Reshaping a minibinder for a clostridial riboflavin kinase

The target is riboflavin kinase from Clostridia.

Target sequence: MKEQFSFTGRVIEGHHLGHTLGFPTANIVVTPGERVPSFGVYAAWVTLPDGSRHAAVTNLGVRPTVEEAGALWVESYLLDFSGDLYGQELTVTLCHFLRPEQRFPSVEALRQAIAKNADEARALLLGEKETPASEDP

Starting binder sequence: SAGLSAEEREELMNAIVDELMEEIEAVAEEIEDPEELEEYFDEVEEMAYSEGFPFPMIWMIRQFQWLIRERRQ

This is the structural model for those sequences.
């Protein structure tokens, strides 16, 4: 049986650059349930209050400076969306585990890894997702 | 919306991170006490989150801070 974890929360922090530059950052703090999936980077769907869904690269982990002990830190970067998500309530659905968090020998190596994760997420979600063959109309 | 392509946003993210890494390195050079260095790194990370840095930028900053820690050992 497939298991899929979803987290709902309100986007906190990050108003300035999201509003000013359209960076599609969505960070939420979530109280974990009885089971917690592996920490790391996922291909994920982010569902907005208007019901639209957007492909994202999402990290599941903890943030050491968050005062709420035991809370999950869910950081999503929406791939083909531009806009300020601050204050909106979002649902993040983890779909495919891509990698654990890891250290890199350089900032450039990390940059390349993130770019690869974005490409993987697009392939997995947009190529696999219920995009039926378009033989009907 | 903003008028920036995805490529232009990536270029801007990289430029902002590059400038911040220069500042982080300069400030870190003046800090000898490891506890003070960690406080500074925490302040940088808090600033980045409050400014709305997307996680690629946050992670690049943390990776750079880790490399600074490595050099001091």

All structures and binding effects described here are inferred by computation, not measured.

Problem: What happens when the binder takes valine in place of Met13, phenylalanine in place of Trp59, and histidine in place of both Gln63 and Phe64?

Solution: Predicted affinity is far lower, so the starting sequence remains the working design. Trp59, in the binder's third helix, rests against the target's Val41, Asn59 and Leu110 and hydrogen-bonds to its Glu75. Phenylalanine keeps only the Asn59 contact, and His64 only grazes the target's Val107. Val13 and His63 preserve the old contacts, but no single substitution can be blamed.

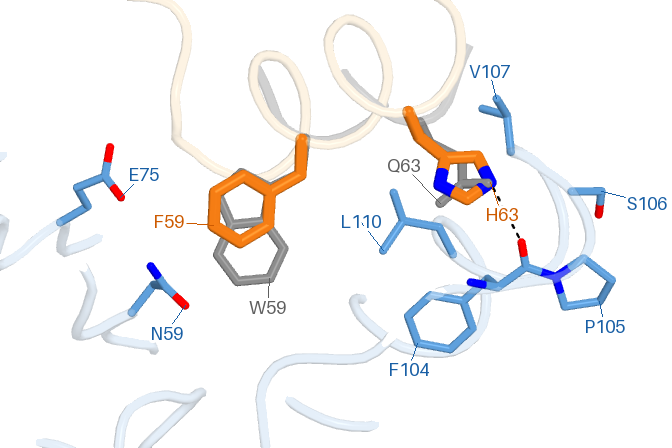
Binder Gln63 to histidine and Trp59 to phenylalanine near target Asn59, Glu75 and Phe104, with old side chains gray, new ones orange and target residues blue. Dashes in these pictures mark polar contacts in a single prediction; the text goes by what most predictions agree on, which may be fewer bonds.

Problem: How does the binder fare with asparagine in place of Gln63?

Solution: Predicted affinity is essentially unchanged, and the working design stays. The shorter amide still hydrogen-bonds to the backbone of the target's Phe104 and lies against Phe104 and Leu110. It gives up Val107, apparently at little cost.

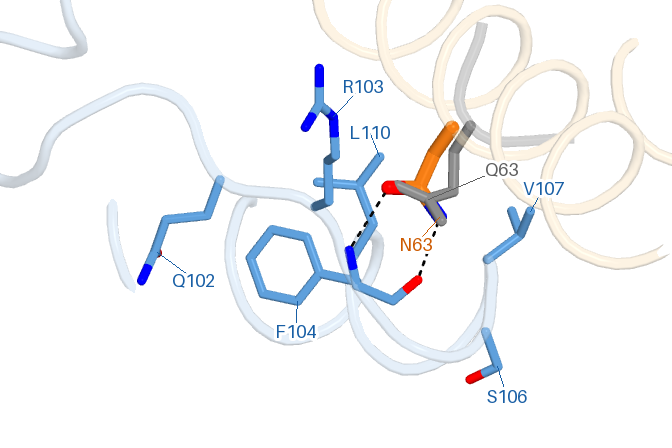
Binder Gln63 to asparagine, with target Phe104, Val107 and Leu110.

Problem: What does tryptophan in place of Tyr49 do in the binder's second helix?

Solution: The calculation strongly disfavors it. Both rings lie against the target's Arg63 and Trp73, but tyrosine also hydrogen-bonds to Trp73 and Glu75 and makes a backbone hydrogen bond with Gly14. Tryptophan loses these bonds, probably because it is bulkier and lacks the hydroxyl.

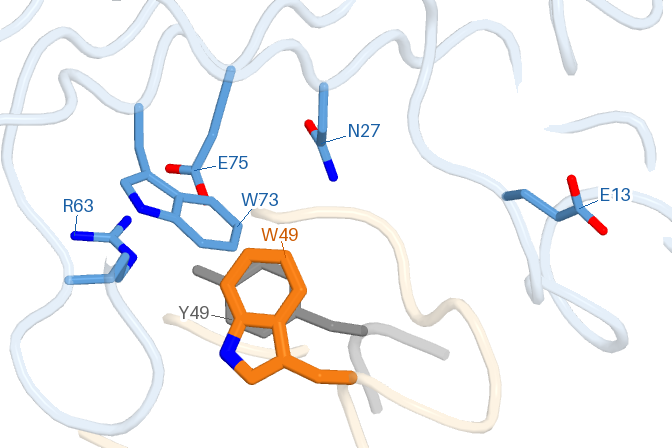
Binder Tyr49 to tryptophan, with target Arg63, Trp73 and Glu75.

Problem: What follows from lysine in place of Pro54, in the loop before the binder's third helix?

Solution: By the model, this candidate is much less likely to bind. Proline nestles against the target's Phe23 and Tyr77, whereas lysine leaves both for Asn27. A compact, nonpolar ring plausibly suits those aromatic neighbors better than a long, charged chain, and it may also steady the loop.

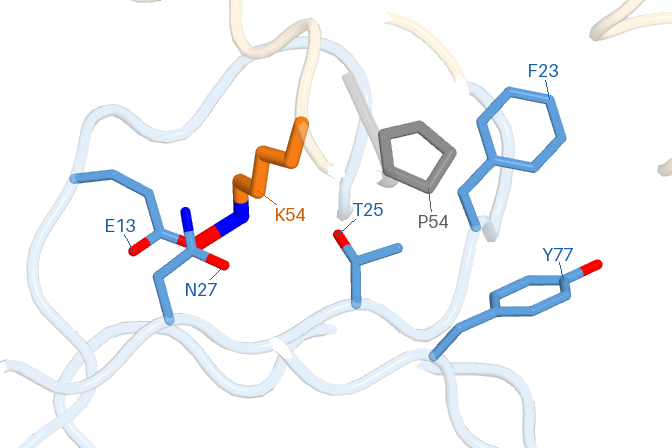
Binder Pro54 to lysine, with target Phe23, Asn27 and Tyr77.

Problem: How does the binder respond to lysine in place of Glu7, glutamine in place of Arg9, aspartate in place of Glu29 and asparagine in place of Gln63?

Solution: Predicted affinity is higher, and this candidate becomes the working design. In the first helix, Arg9 contacts only the target's Phe23. Gln9 adds Pro24 and hydrogen-bonds to the target's Tyr77 and the backbone of Phe81. Binder positions 7 and 29 make no lasting target contact before or after. Asn63 keeps the bond to the target's Phe104 but was neutral alone, so the gain belongs to the set.

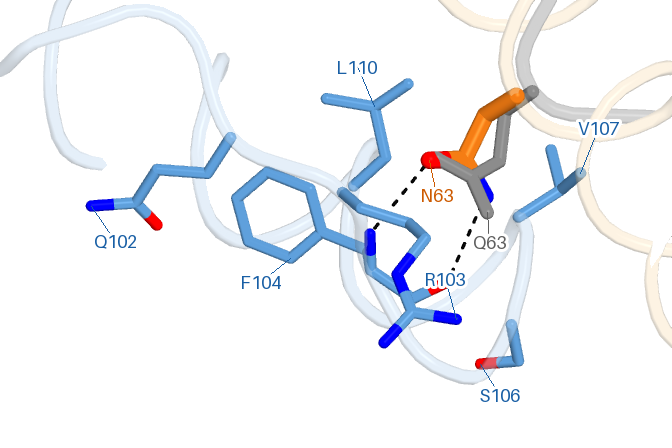
Binder Gln63 to asparagine, with target Arg103, Phe104 and Leu110.

Problem: What about histidine in place of the binder's new Asn63?

Solution: This candidate is less likely to bind, by the model. Histidine keeps the hydrogen bond to the target's Phe104 and adds contact with Arg103 and Val107, while the binder's Leu67 loses the target's Pro105. The contacts give no clear explanation, though a rigid ring may fit less comfortably than either amide.

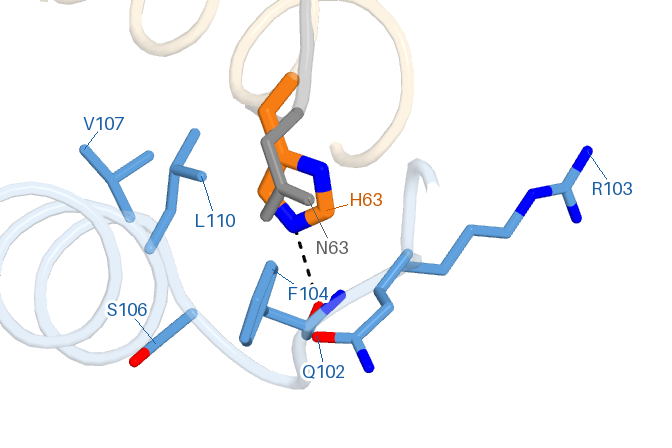
Binder Asn63 to histidine, with target Arg103, Phe104 and Val107.

Problem: What is the effect of aspartate in place of Met60, in the binder's third helix?

Solution: Predicted affinity falls sharply. Methionine lies across the target's Val107, Leu110 and Arg111. Aspartate forms a salt bridge with Arg111 but loses Leu110, and a charge on this largely nonpolar patch probably costs more than the bridge returns. The binder's Arg62 also loses its salt bridge with the target's Glu101 and approaches the target's like-charged Arg63.

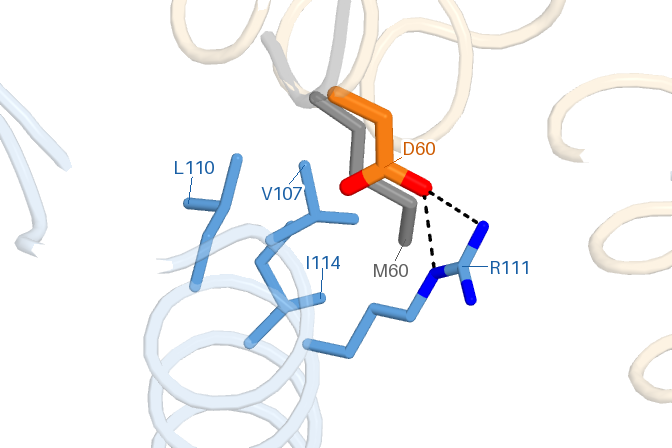
Binder Met60 to aspartate, with target Val107, Leu110 and Arg111.

Problem: What comes of giving the binder phenylalanine in place of Ile16, tryptophan in place of Val17, glutamine in place of Glu45 and leucine in place of Trp59?

Solution: The set is heavily disfavored by the calculation. Trp59 here spans the target's Val41, Asn59, Glu101 and Leu110, while leucine only brushes the last two. The new rings at binder positions 16 and 17 lose the faint contacts of their predecessors, and position 45 remains unengaged. An emptier site at 59, with no polar bond to compensate, may contribute.

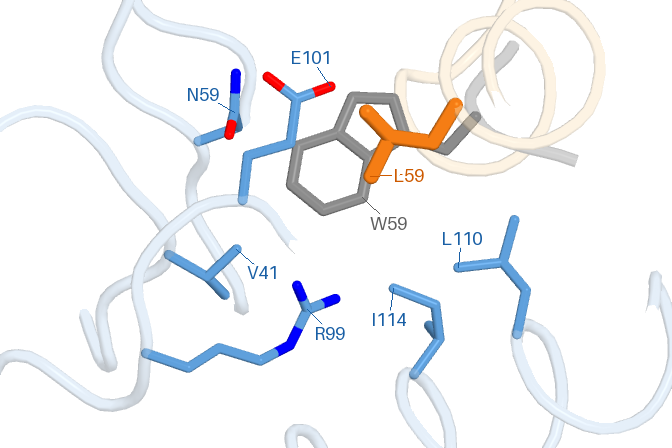
Binder Trp59 to leucine, with target Val41, Asn59, Glu101 and Leu110.

Problem: How does threonine in place of Asp18 affect the binder's first helix?

Solution: The model makes this candidate less likely to bind. Aspartate forms a salt bridge with the target's Arg111, while neutral threonine finds no stable partner. The missing charge pair is the likely cause, although the binder's Gln9 and Leu12 also lose contacts.

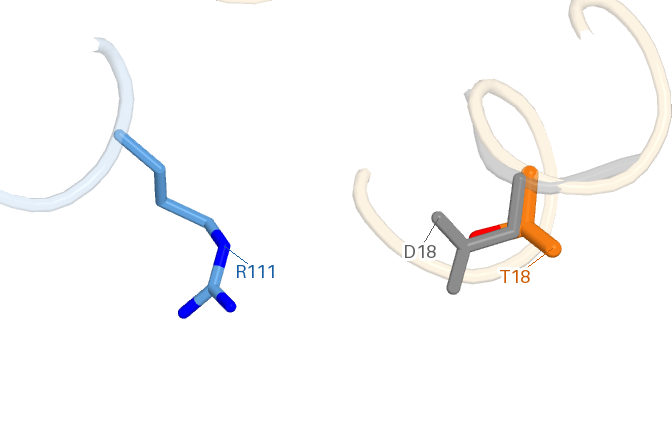
Binder Asp18 to threonine, with target Arg111.

Problem: What changes with methionine in place of the binder's Gln9?

Solution: Predicted affinity holds about level, and Gln9 stays. Methionine keeps the target's Phe23 but gives up Pro24 and the hydrogen bonds to Tyr77 and Phe81. Those bonds therefore seem dispensable, and they are a doubtful explanation for the earlier gain.

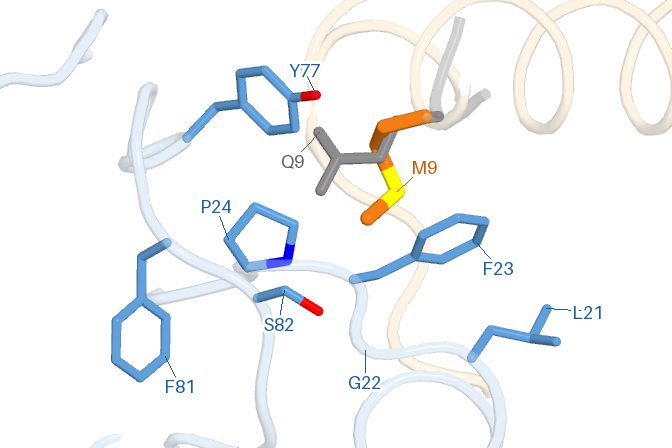
Binder Gln9 to methionine, with target Phe23, Pro24, Tyr77 and Phe81.

Problem: What results from asparagine in place of Phe64, in the binder's third helix?

Solution: The calculation has no real preference, and the working design keeps phenylalanine. The ring rests on the target's Val107, which the smaller, polar asparagine hardly reaches. That contact appears to contribute little.

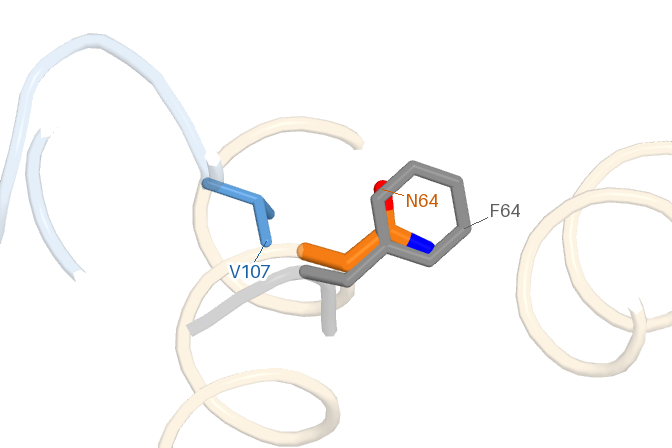
Binder Phe64 to asparagine, with target Val107.

Problem: How does tyrosine in place of the binder's Met60 fare?

Solution: Predicted affinity is lower. Tyrosine retains the target's Val107, Leu110 and Arg111 and reaches Ile114 too. However, the binder's Met21 loses the target's Val107, and its Gln9 loses the bond to the target's Tyr77. The stiff ring may displace the first helix where flexible methionine fits in.

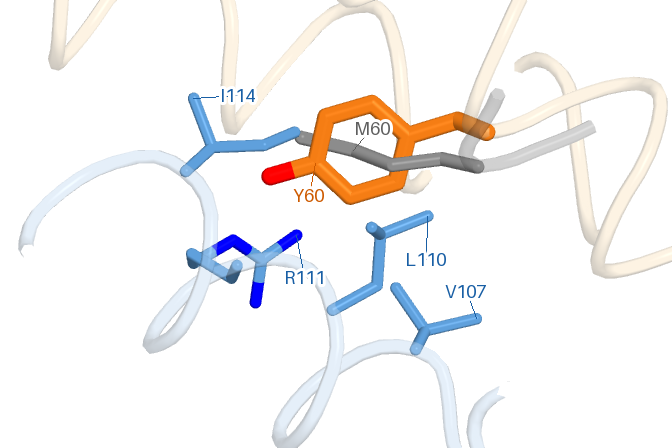
Binder Met60 to tyrosine, with target Val107, Leu110, Arg111 and Ile114.

Problem: What if the binder carries tyrosine in place of Asp18, phenylalanine in place of Tyr49, proline in place of Ser50 and tyrosine in place of Trp66?

Solution: It is far less likely to bind, by the model, which cannot place it reliably on the target. New contacts are therefore unknown. The substitutions remove the charge that pairs with the target's Arg111 and the hydroxyl able to bond to its Glu75, and they shrink the ring on its Arg103. Proline may also distort the second helix.

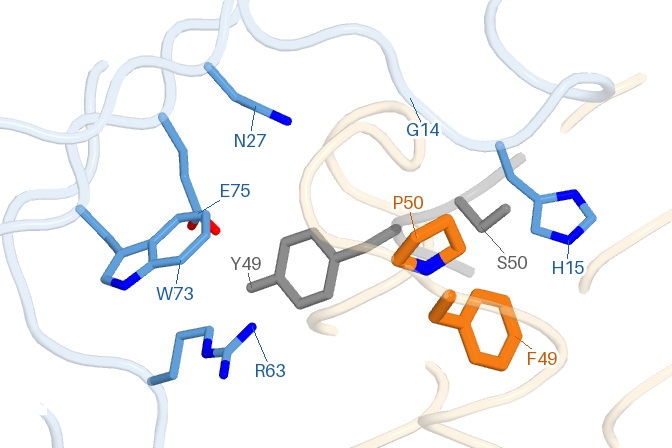
Binder Tyr49 to phenylalanine and Ser50 to proline, with target Gly14, Arg63 and Glu75.

Problem: What happens to the binder with aspartate in place of Asn14, leucine in place of Glu46, tryptophan in place of Pro56 and phenylalanine in place of Arg62?

Solution: The calculation weighs heavily against this candidate and yields no trustworthy arrangement of the complex. In the working design, Asn14 hydrogen-bonds to the target's Arg111, Pro56 fits against its Tyr77 and Ile114, and Arg62 pairs with its Glu101. Glu46 has no regular partner. Crowding at 56 and the lost salt bridge are possible causes, neither tested alone.

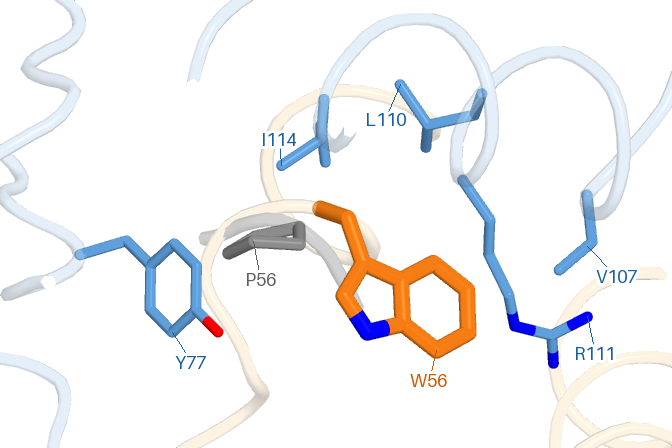
Binder Pro56 to tryptophan, with target Tyr77 and Ile114.

Problem: What does glutamine in place of the binder's Trp59 do?

Solution: The candidate is more likely to bind, by the model, and becomes the working design. Tryptophan's packing against the target's Val41, Asn59, Glu101 and Leu110 gives way to hydrogen bonds with the target's Asn59 and Arg99. The binder's Phe55 now reaches the target's Val41, and its Met60 reaches the target's Ile114. This partly polar site seems to reward an amide that can bond to it, something phenylalanine and leucine could not offer.

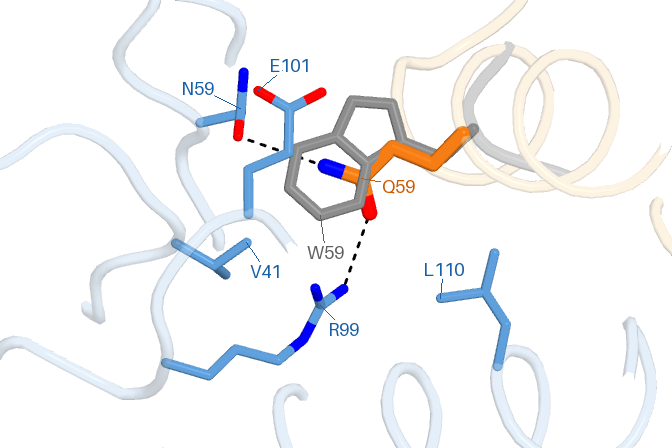
Binder Trp59 to glutamine, with target Val41, Asn59 and Arg99.

Problem: How does the binder do with isoleucine in place of Gln9, valine in place of Asn14, aspartate in place of Val17 and histidine in place of Phe64?

Solution: Predicted affinity is much lower. Ile9 keeps the target's Phe23 but cannot hydrogen-bond to Tyr77. Val14 retains only a backbone hydrogen bond with the target's Arg111, which Asp17, like the valine before it, merely skims. His64 has little contact with the target's Val107. Since positions 9 and 64 tolerated other single substitutions, suspicion falls on 14 and 17, without proof.

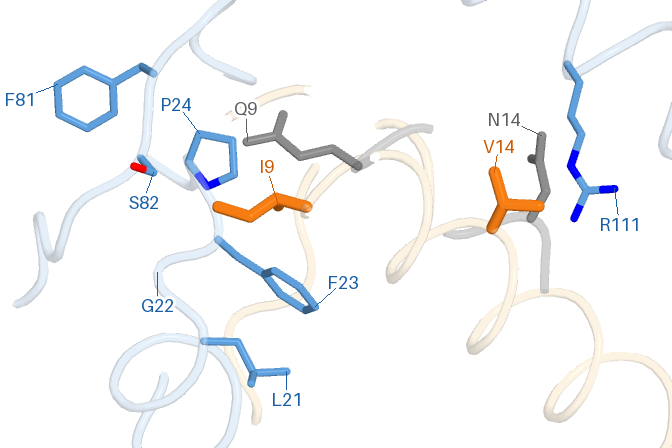
Binder Gln9 to isoleucine and Asn14 to valine, with target Phe23 and Arg111.

Problem: What follows when the binder has asparagine in place of Ala6, tryptophan in place of Met21, serine in place of Pro54 and leucine in place of Gln59?

Solution: This candidate is strongly disfavored, and the calculation settles on no dependable binding position. Ala6 was peripheral, but Met21 lay against the target's Val107 and Pro54 against its Phe23 and Tyr77. Leucine cannot make glutamine's side-chain bonds to the target's Asn59 and Arg99. Several losses may add up.

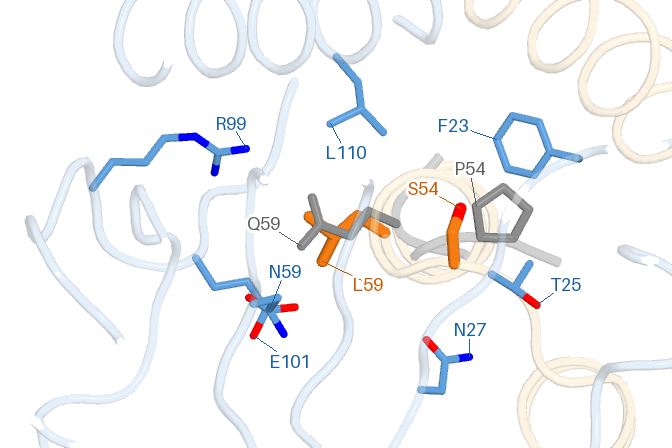
Binder Gln59 to leucine and Pro54 to serine, with target Phe23, Asn59 and Arg99.

Problem: What is the effect on the binder of tyrosine in place of Ile16, leucine in place of both Gly52 and Phe55, and isoleucine in place of Leu67?

Solution: By the model, binding becomes far less likely. Leu55 keeps the target's Val57, Thr58, Asn59 and Glu75 but loses Val41 and Tyr77. Leu52 presses into the target's Ile12, Glu13, Gly14 and Tyr86, where glycine made only light contact nearby. Tyr16 trades the target's Phe23 for Leu17, while Ile67 preserves leucine's contacts. A crowded loop and the smaller side chain at 55 may both matter.

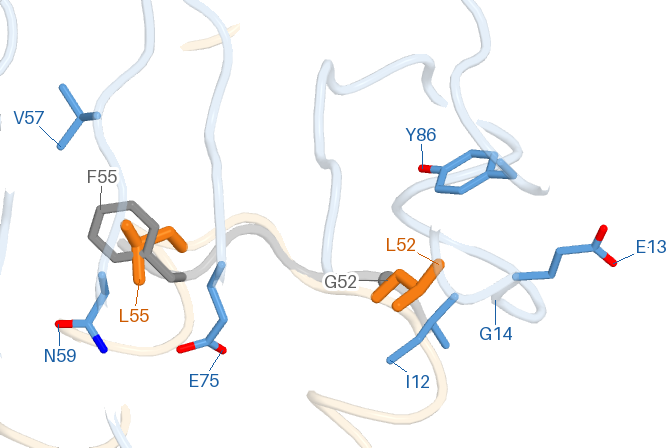
Binder Phe55 to leucine and Gly52 to leucine, with target Glu13, Val57 and Glu75.

Problem: How does the binder respond to tyrosine in place of Glu10, methionine in place of both Leu12 and Leu67, and lysine in place of Gly52?

Solution: Predicted affinity drops steeply. The binder shifts on the target, and although Tyr10 gains the target's Ile114, Met12 loses Phe23 and Met67 loses Pro105. Lys52, like glycine, makes only glancing contacts. The loop may have little room for a side chain there, but that substitution is not isolated.

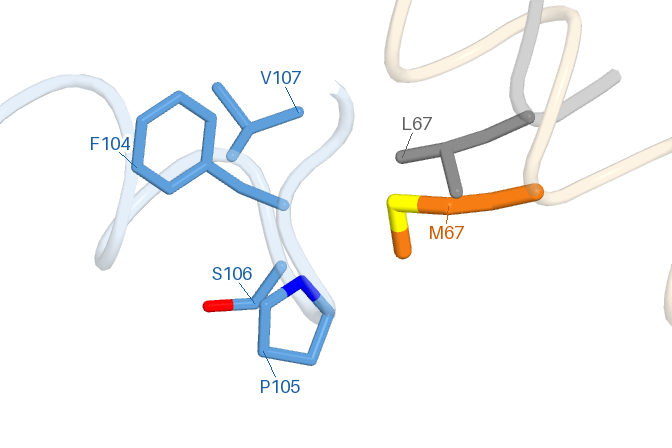
Binder Leu67 to methionine, with target Pro105 and Ser106.

The best design overall carries Lys7, Gln9, Asp29, Gln59 and Asn63. Its predicted affinity is far higher than that of the starting binder, and its interface is modelled with confidence.

Final binder sequence: SAGLSAKEQEELMNAIVDELMEEIEAVADEIEDPEELEEYFDEVEEMAYSEGFPFPMIQMIRNFQWLIRERRQ

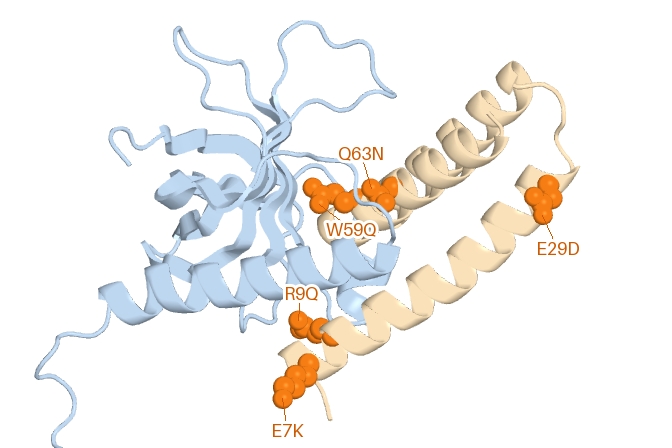
The final complex, with the target pale blue, the binder pale orange and side chains that differ from the start as orange spheres.

The predictions favor a binder with a nonpolar core to its interface and a few well-placed polar groups. The binder's Pro54 fits against the target's Phe23 and Tyr77, its Phe55 spreads from Val41 to Tyr77, and its flexible Met60 covers Val107, Leu110 and Ile114. Among polar positions, they favor glutamine at 59 for the target's Asn59 and Arg99, an amide at 63 for the backbone of its Phe104, and aspartate at 18 for its Arg111. Asn14 also bonds to that arginine, though it was never changed alone. Tyrosine is preferred to tryptophan at 49, even though its hydrogen bonds are absent from the final model. Binder positions 9 and 64 appear more forgiving.

The predictions argue against lysine at binder position 54, aspartate or tyrosine at 60, histidine at 63 and loss of the charge at 18. Less certainly, since the evidence comes from combined substitutions, they discourage large side chains at 52 and 56 and leucine or phenylalanine at 59. On this target, they favor side chains that match the local shape and polarity over those that simply touch more of the surface.